Student: A phenylalanine stands out at this site, the second of an adjacent pair on a strand near the target's N-terminus. The target is a toxin from Alphaproteobacteria, or possibly one domain of it.

Target: MDAFFGDFEWDSRKSEANLEKHGISFMDVLELFEAPYVTISSDRPTEVRWLAVGEVAGRVVAVVYTERSGRKRLISARMARSYEREAYYAHIGEAR

Starting nanobody: EVQLVESGGGLVQPGGSLRLSCAASGRRFHFKSMGWFRQAPGKGRELVASISPRGDSQYYPDSVEGRFTISRDNAKRMVYLQMNSLRAEDTAVYYCAAHKRISVHATKFYWGQGTQVTVSS

A model of the two together, with the target as the first chain:
């Protein structure tokens, strides 16, 4: 079952599973895209995927998505790893 | 700026019905993707219905499918949520939301202040 809101879509059951596993629903993820974020190519055998790294509720989160028909299809979301956080901070240029 | 105002919440018995309305105002309100979200005490915000800009596509999660219907009247800048066969677990604050793409790399979400729905015998 495909959920959507705006330019975003996702499998609703995968969002529920992601919330259970990582404490992050795909609804929580939407706020990440309202602020600056960095996009990294995410290698997989069969399809081009992207990793967006940005903030959700003050935490740095990594979101895997694809793009199809003008929408971002959200696949997973988790807390960012250290190198992903460093890339994010370098991208936004903060002097902290 | 886009402002969203919800109305139609209240107290209703289990099995009852309510119709929520969302009035959108603001300069240059283009046909935006719209949705209804709810948040029960102590829980996260949940999408309960969404509708495409032209109203030709809708989404509902399993928890409300068959009971809730989203619709829109773009000429009046209104979005509606018809809620039937209400259950105690539907008790929550309901929010209307809109999405606007600012550019290829930027987006904006707009939220109303919410309307309380309480389902209690």
């Amino acid at each position: 079952m495909d959920a959507f809101f705006g330019d975003f879509e996702w499998d609703s059951r995968k969002s529920e599973a992601n919330l259970e596993k990582h404490g992050i629903s795909f609804m929580d993820v939407l706020e990440l895209f309202e602020a600056p974020y960095v996009t990294i190519s995410s290698d997989r055998p069969t399809e081009v995927r992207w990793l967006a790294v940005g903030e959700v509720a003050g935490r740095v989160v990594a979101v895997v998505y694809t793009e199809r028909s003008g929408r971002k299809r959200l696949i997973s979301a988790r807390m960012a790893r250290s190198y992903e956080r460093e890339a994010y901070y370098a991208h936004i240029g903060e002097a902290r | 700026e886009v402002q969203l105002v919800e109305s139609g919440g209240g107290l209703v018995q289990p099995g009852g019905s309510l119709r929520l309305s969302c009035a959108a105002s603001g300069r240059r309100f283009h046909f935006k993707s719209m949705g209804w979200f709810r948040q029960a005490p102590g829980k996260g915000r949940e999408l309960v219905a969404s509708i495409s800009p032209r109203g030709d596509s809708q989404y509902y999660p399993d928890s409300v499918e068959g009971r809730f219907t989203i619709s829109r009247d773009n000429a009046k800048r209104m979005v509606y949520l018809q809620m039937n066969s209400l259950r105690a677990e539907d008790t929550a604050v309901y929010y209307c939301a809109a999405h606007k793409r600012i550019s290829v790399h930027a987006t904006k979400f707009y939220w109303g202040q919410g309307t309380q729905v309480t389902v209690s015998s």

Tutor: That is the target's F5, beside F4. Numbering runs sequentially along each chain, without an antibody scheme. All structures and binding effects here are computed and would need experiments to confirm them. Each trial makes substitutions in the template, the best nanobody so far.

Student: Is S57A, in CDR2, a gain-of-affinity substitution?

Tutor: No, predicted affinity is about the same. Serine rests against the target's F4, while alanine only grazes it, so that contact seems to matter little.

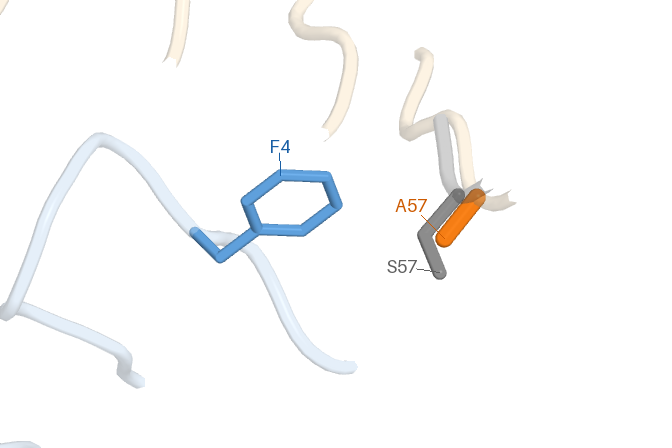
S57A near the target's F4, with the old side chain gray, the new one orange and target residues blue. In every panel, a dashed line is a polar contact in that particular model; the discussion ignores those that don't recur across predictions.

Student: What's the binding outcome of S33Y, in CDR1?

Tutor: A predicted reduction. Serine hydrogen-bonds to the backbone of the target's G6. Tyrosine instead lies against F4 and G6, and its ring may be too bulky so close to the strand.

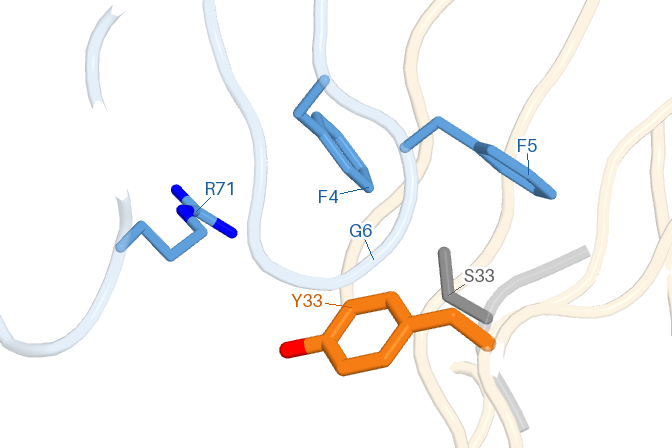
S33Y with the target's F4, F5, G6 and R71.

Student: Does S50N, in CDR2, undermine what the template does well?

Tutor: Yes, severely, by prediction. Serine touches the target's F4 and hydrogen-bonds to its backbone. Asparagine is polar too, but larger, and leaves the complex without a reliable pose.

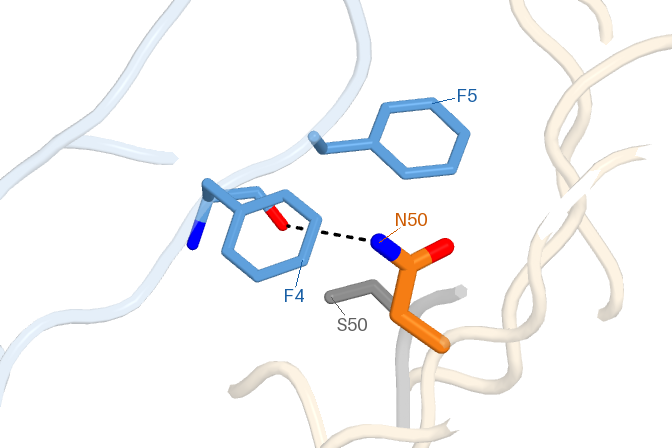
S50N with the target's F4 and F5.

Student: Does S50K gain affinity?

Tutor: No, predicted affinity falls sharply, and the binder cannot be placed with confidence. A long, charged lysine probably cannot fit where serine meets the target's backbone.

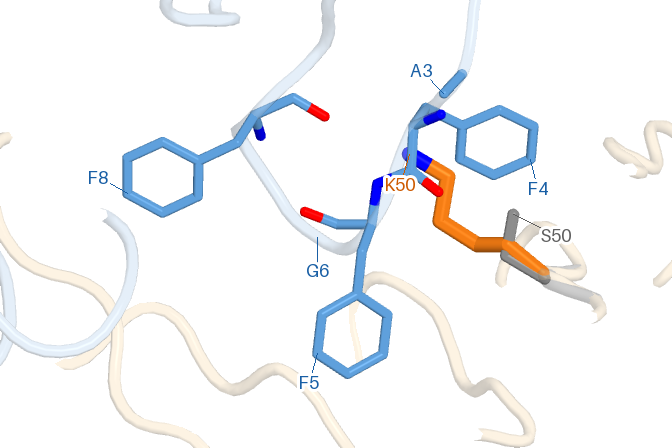
S50K laid onto the template's pose, with the target's A3 to G6 and F8.

Student: What's the outcome of Y59M, in CDR2?

Tutor: Weaker predicted binding. Tyrosine spans the target's M1, D2, A3 and F4, whereas methionine reaches only A3 and F4. The binder also loses S33's hydrogen bond, L47's contact with the target's M27 and S50's packing against F4. The broad ring may steady the whole arrangement.

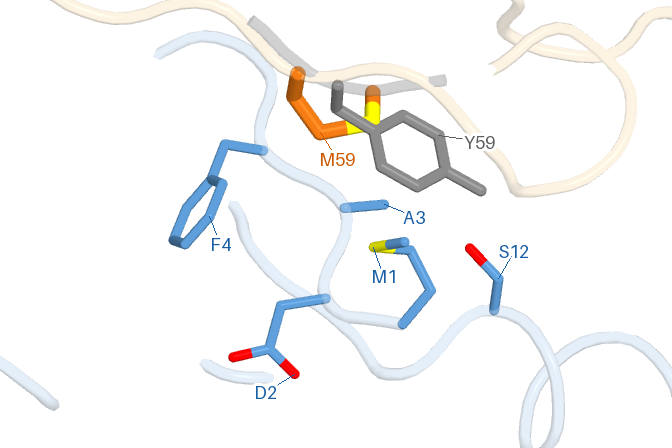
Y59M with the target's M1 to F4 and S12.

Student: Does I51L, also in CDR2, undermine the template?

Tutor: No, it keeps pace in the prediction. Either isomer just brushes the target's F4. The binder's S52 gains contact with that ring, to no evident benefit.

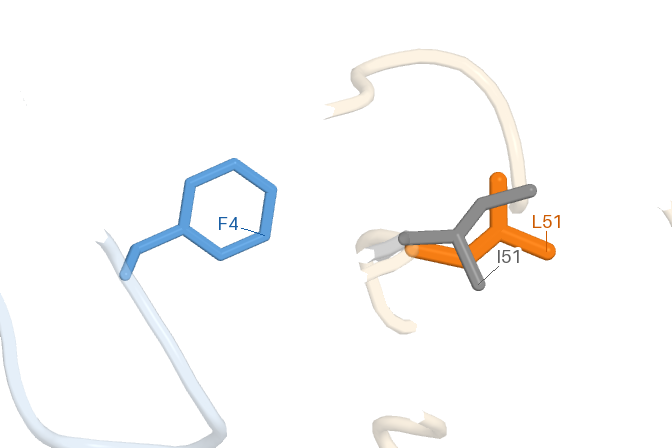
I51L near the target's F4.

Student: Is R101F, in CDR3, a gain-of-affinity substitution?

Tutor: No, it greatly reduces predicted affinity, and no dependable pose emerges. Arginine lies against the target's D7, forms a salt bridge with it and hydrogen-bonds to the backbone of G70. Phenylalanine can supply neither polar interaction, which likely explains the loss.

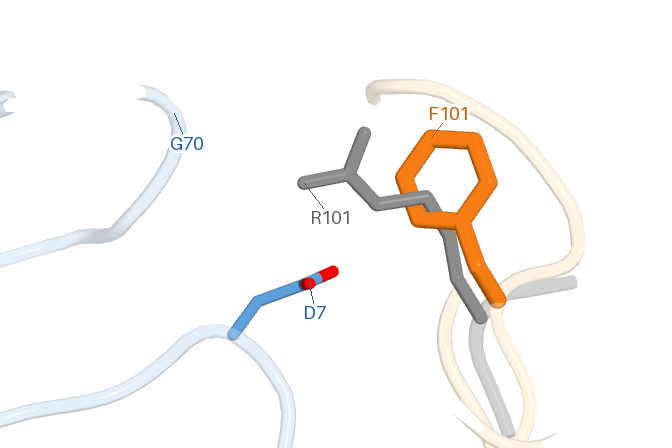
R101F with the target's D7 and G70.

Student: What does K108F, in CDR3, do to binding?

Tutor: It brings a large predicted reduction, with the pose left uncertain. Lysine hardly touches the target's E34, so direct contacts don't explain this. Its charge or its effect on loop shape might matter.

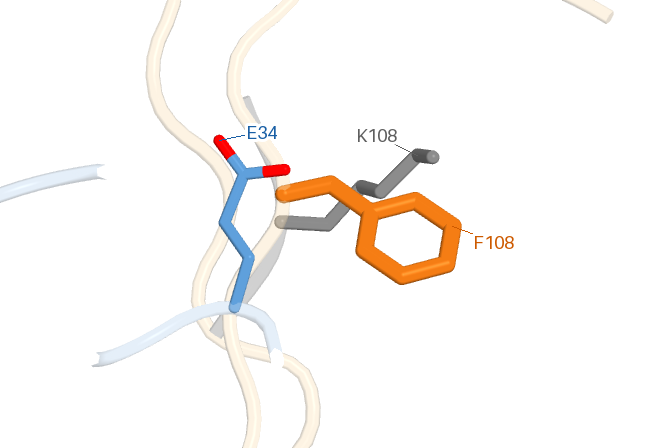
K108F near the target's E34.

Student: Does H99S, in CDR3, undermine the template?

Tutor: No, it is predicted to build on it, and becomes the new template. Histidine contacts the target's F5, G6 and D7, while serine keeps only F5. Further along, the binder's H105 gains a backbone hydrogen bond to the target's Y37, and T107 trades packing against F33 and E34 for a backbone-to-backbone bond with F33. The smaller residue may let the loop settle better, although the binder's R101 now nears the target's similarly charged K72.

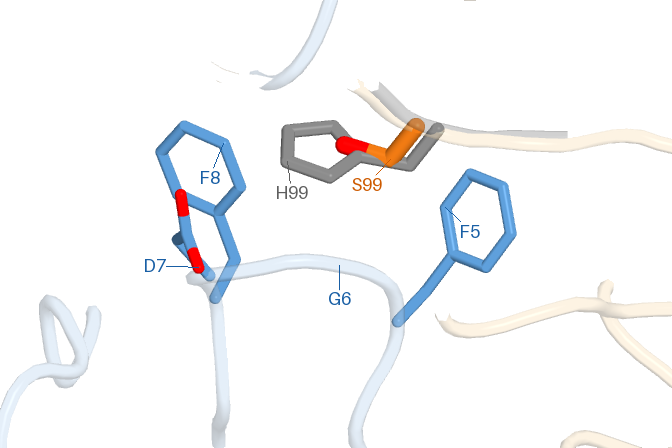
H99S with the target's F5, G6, D7 and F8.

Student: Does K32N, in CDR1, gain affinity?

Tutor: No, predicted affinity is essentially unchanged. Neither residue makes lasting contact with the target.

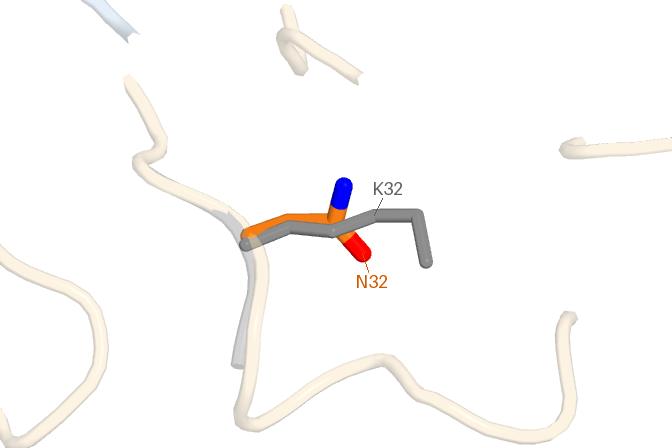
K32N, with no target residue close enough to draw.

Student: What's the outcome of Q58T, in CDR2?

Tutor: No meaningful predicted shift. Both glutamine and the shorter threonine only skim the target's F4.

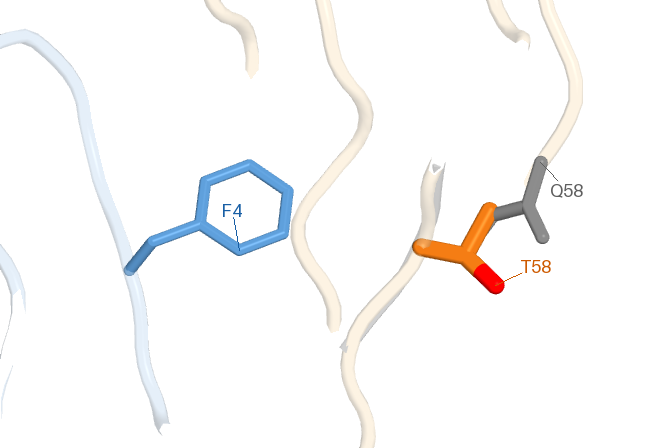
Q58T near the target's F4.

Student: Does S57R undermine the template?

Tutor: No, predicted binding holds level. Serine now only grazes the target's F4. Arginine leans on that ring but brings positive charge near the target's R71, and the effects may cancel.

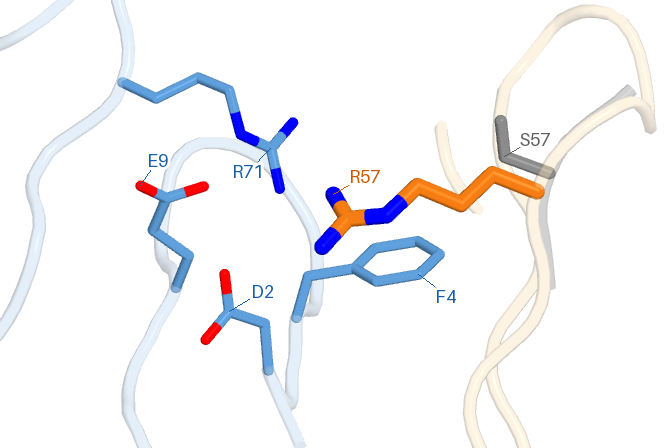
S57R with the target's D2, F4, E9 and R71.

Student: Is S50Y a gain-of-affinity substitution?

Tutor: No, predicted affinity drops steeply, without a trustworthy pose. Asparagine, lysine and tyrosine differ in chemistry but are all larger than serine, which suggests there is little room beside the target's F4 backbone.

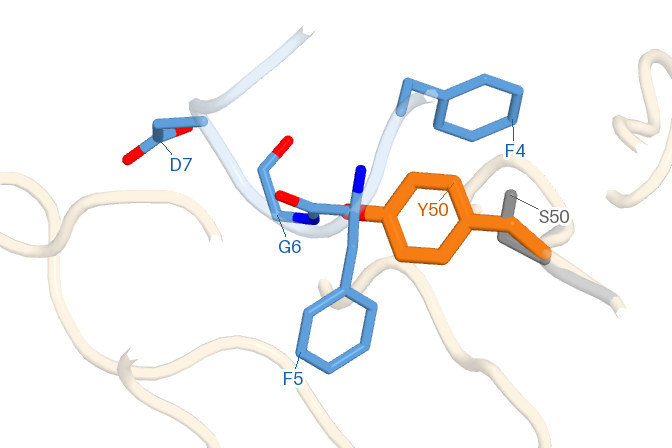
S50Y laid onto the template's pose, with the target's F4 to D7.

Student: What's the binding outcome of Q58K?

Tutor: Little predicted change. Lysine, like glutamine, scarcely meets the target's F4, though the binder's S57 regains contact with it. Position 58 appears tolerant.

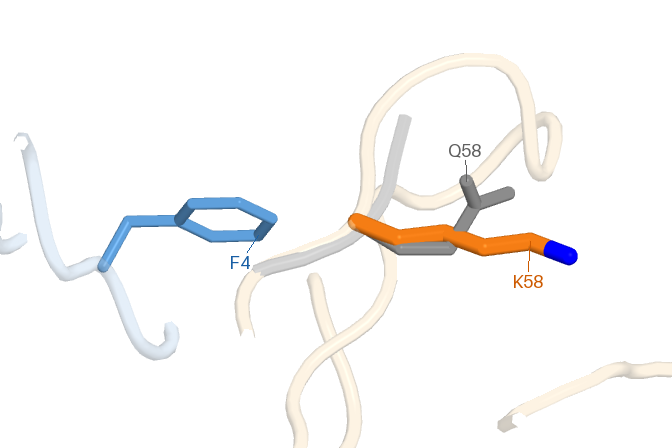
Q58K near the target's F4.

Student: Does S52R, in CDR2, undermine the template?

Tutor: No, it improves predicted binding and is carried forward. Serine hardly reaches the target's F4. Arginine lies against F4 and R71 and hydrogen-bonds to the backbone of G6. Its reach and hydrogen bonding apparently outweigh sitting near R71's positive charge. The binder's R101 is also no longer close to the target's K72.

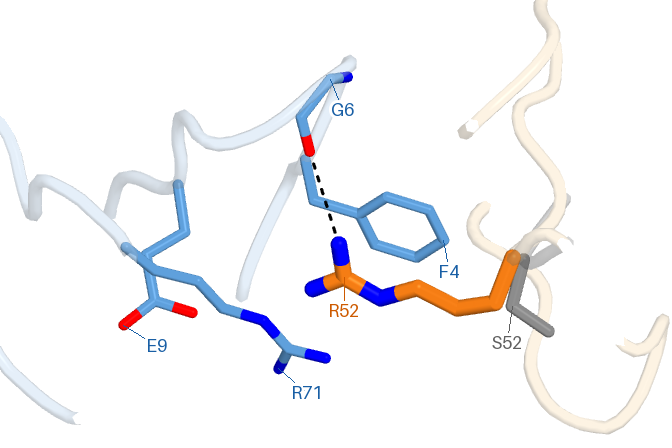
S52R with the target's F4, G6, E9 and R71.

Student: Does the combination S33G/S57A/V104P/H105E gain affinity?

Tutor: Yes, predicted affinity improves, making this the template. In CDR3, valine 104 only brushes the target's K72, whereas proline makes a backbone hydrogen bond to it, perhaps helped by stiffening the loop. E105 keeps histidine's backbone bond to the target's Y37. Serine 33 rests against the target's G6, while glycine only skims F5 and G6. Position 57 still just grazes F4, and the binder's S50 gains contact with F5. No single substitution can take the credit, though S57A alone was neutral earlier.

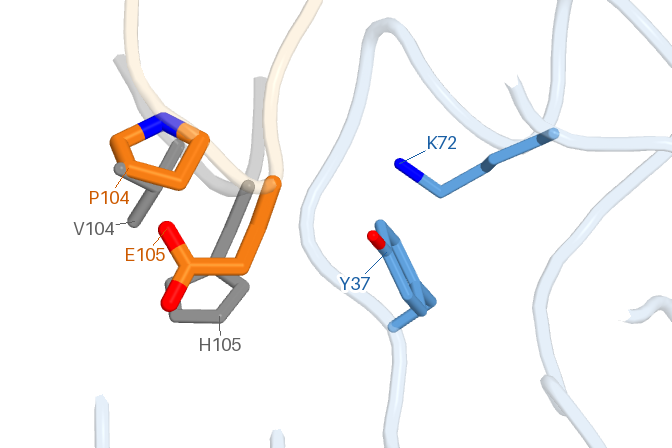
H105E and V104P with the target's Y37 and K72.

Student: What's the outcome of F109D, in CDR3?

Tutor: A large predicted reduction, with no convincing pose. Phenylalanine nestles among the target's F5, F8, L30 and E34, and its backbone hydrogen-bonds to E34. Aspartate would put negative charge into a mostly hydrophobic patch beside a glutamate, probably a poor match on both counts.

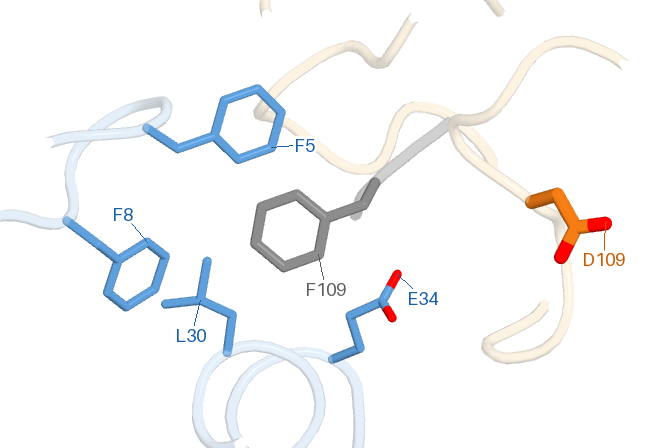
F109D laid onto the template's pose, with the target's F5, F8, L30 and E34.

Student: Does G35L/I51N/S99Y/R101K undermine the template?

Tutor: Yes, predicted binding is far weaker and the pose unresolved. In the template, G35 in CDR1 brushes the target's F5, I51 brushes F4, and S99 sits against F5. Leucine and tyrosine might crowd F5, asparagine makes a hydrophobic position polar, and lysine keeps the charge but may not bridge the target's D7 and G70 as arginine does. Their effects cannot be separated.

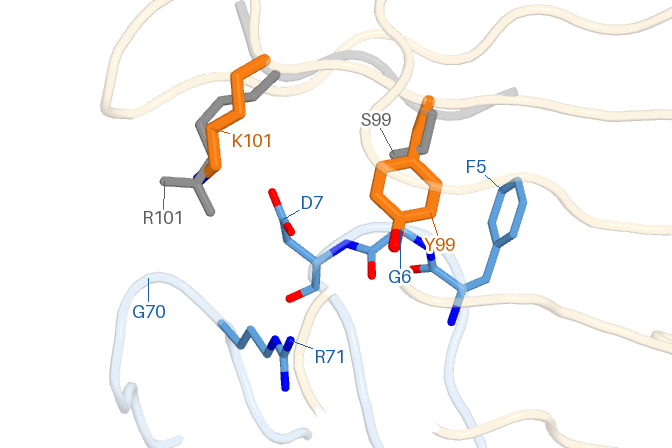
R101K and S99Y laid onto the template's pose, with the target's F5, G6, D7, G70 and R71.

Student: Which design comes out best overall?

Tutor: The one carrying S33G/S52R/S57A/H99S/V104P/H105E. It is predicted to bind far better than the start, with a confidently modelled interface in which R52 also forms a salt bridge with the target's E9.

Final nanobody: EVQLVESGGGLVQPGGSLRLSCAASGRRFHFKGMGWFRQAPGKGRELVASIRPRGDAQYYPDSVEGRFTISRDNAKRMVYLQMNSLRAEDTAVYYCAASKRISPEATKFYWGQGTQVTVSS

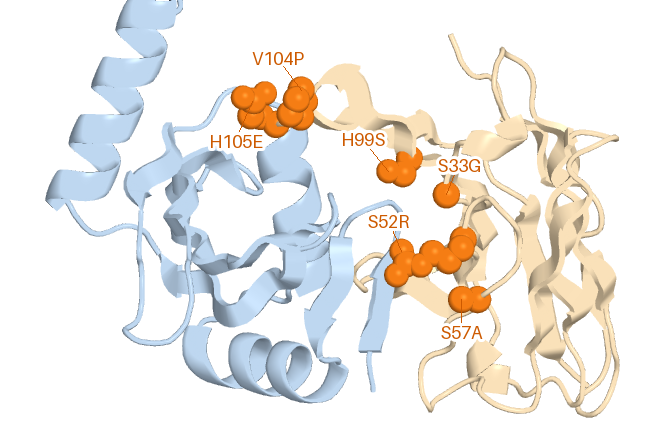
The final complex, with the target pale blue, the binder pale orange and side chains differing from the start as orange spheres.

Student: So what does this target want from a binder?

Tutor: The predictions favor enclosing its F4 and F5. The binder's Y59 lays a broad ring along the strand at F4, while F109 fills the hydrophobic patch around F5, F8 and L30. Framework F37 and A97 in CDR3 also meet F5, and framework L47 meets the target's W10.

Close to the strand, they favor small residues: serine at 50 and 99, and probably serine or glycine at 33. Arginine suits 52, reaching the target's G6 and E9, and 101, reaching D7 and G70. CDR3 positions 104, 105, 107 and 109 contribute backbone hydrogen bonds, so loop shape probably matters too.

Positions 32, 51, 57 and 58 tolerate the single substitutions tried. The predictions argue against bulk at 33 or 50, methionine at 59, phenylalanine at 101 or 108, and negative charge at 109.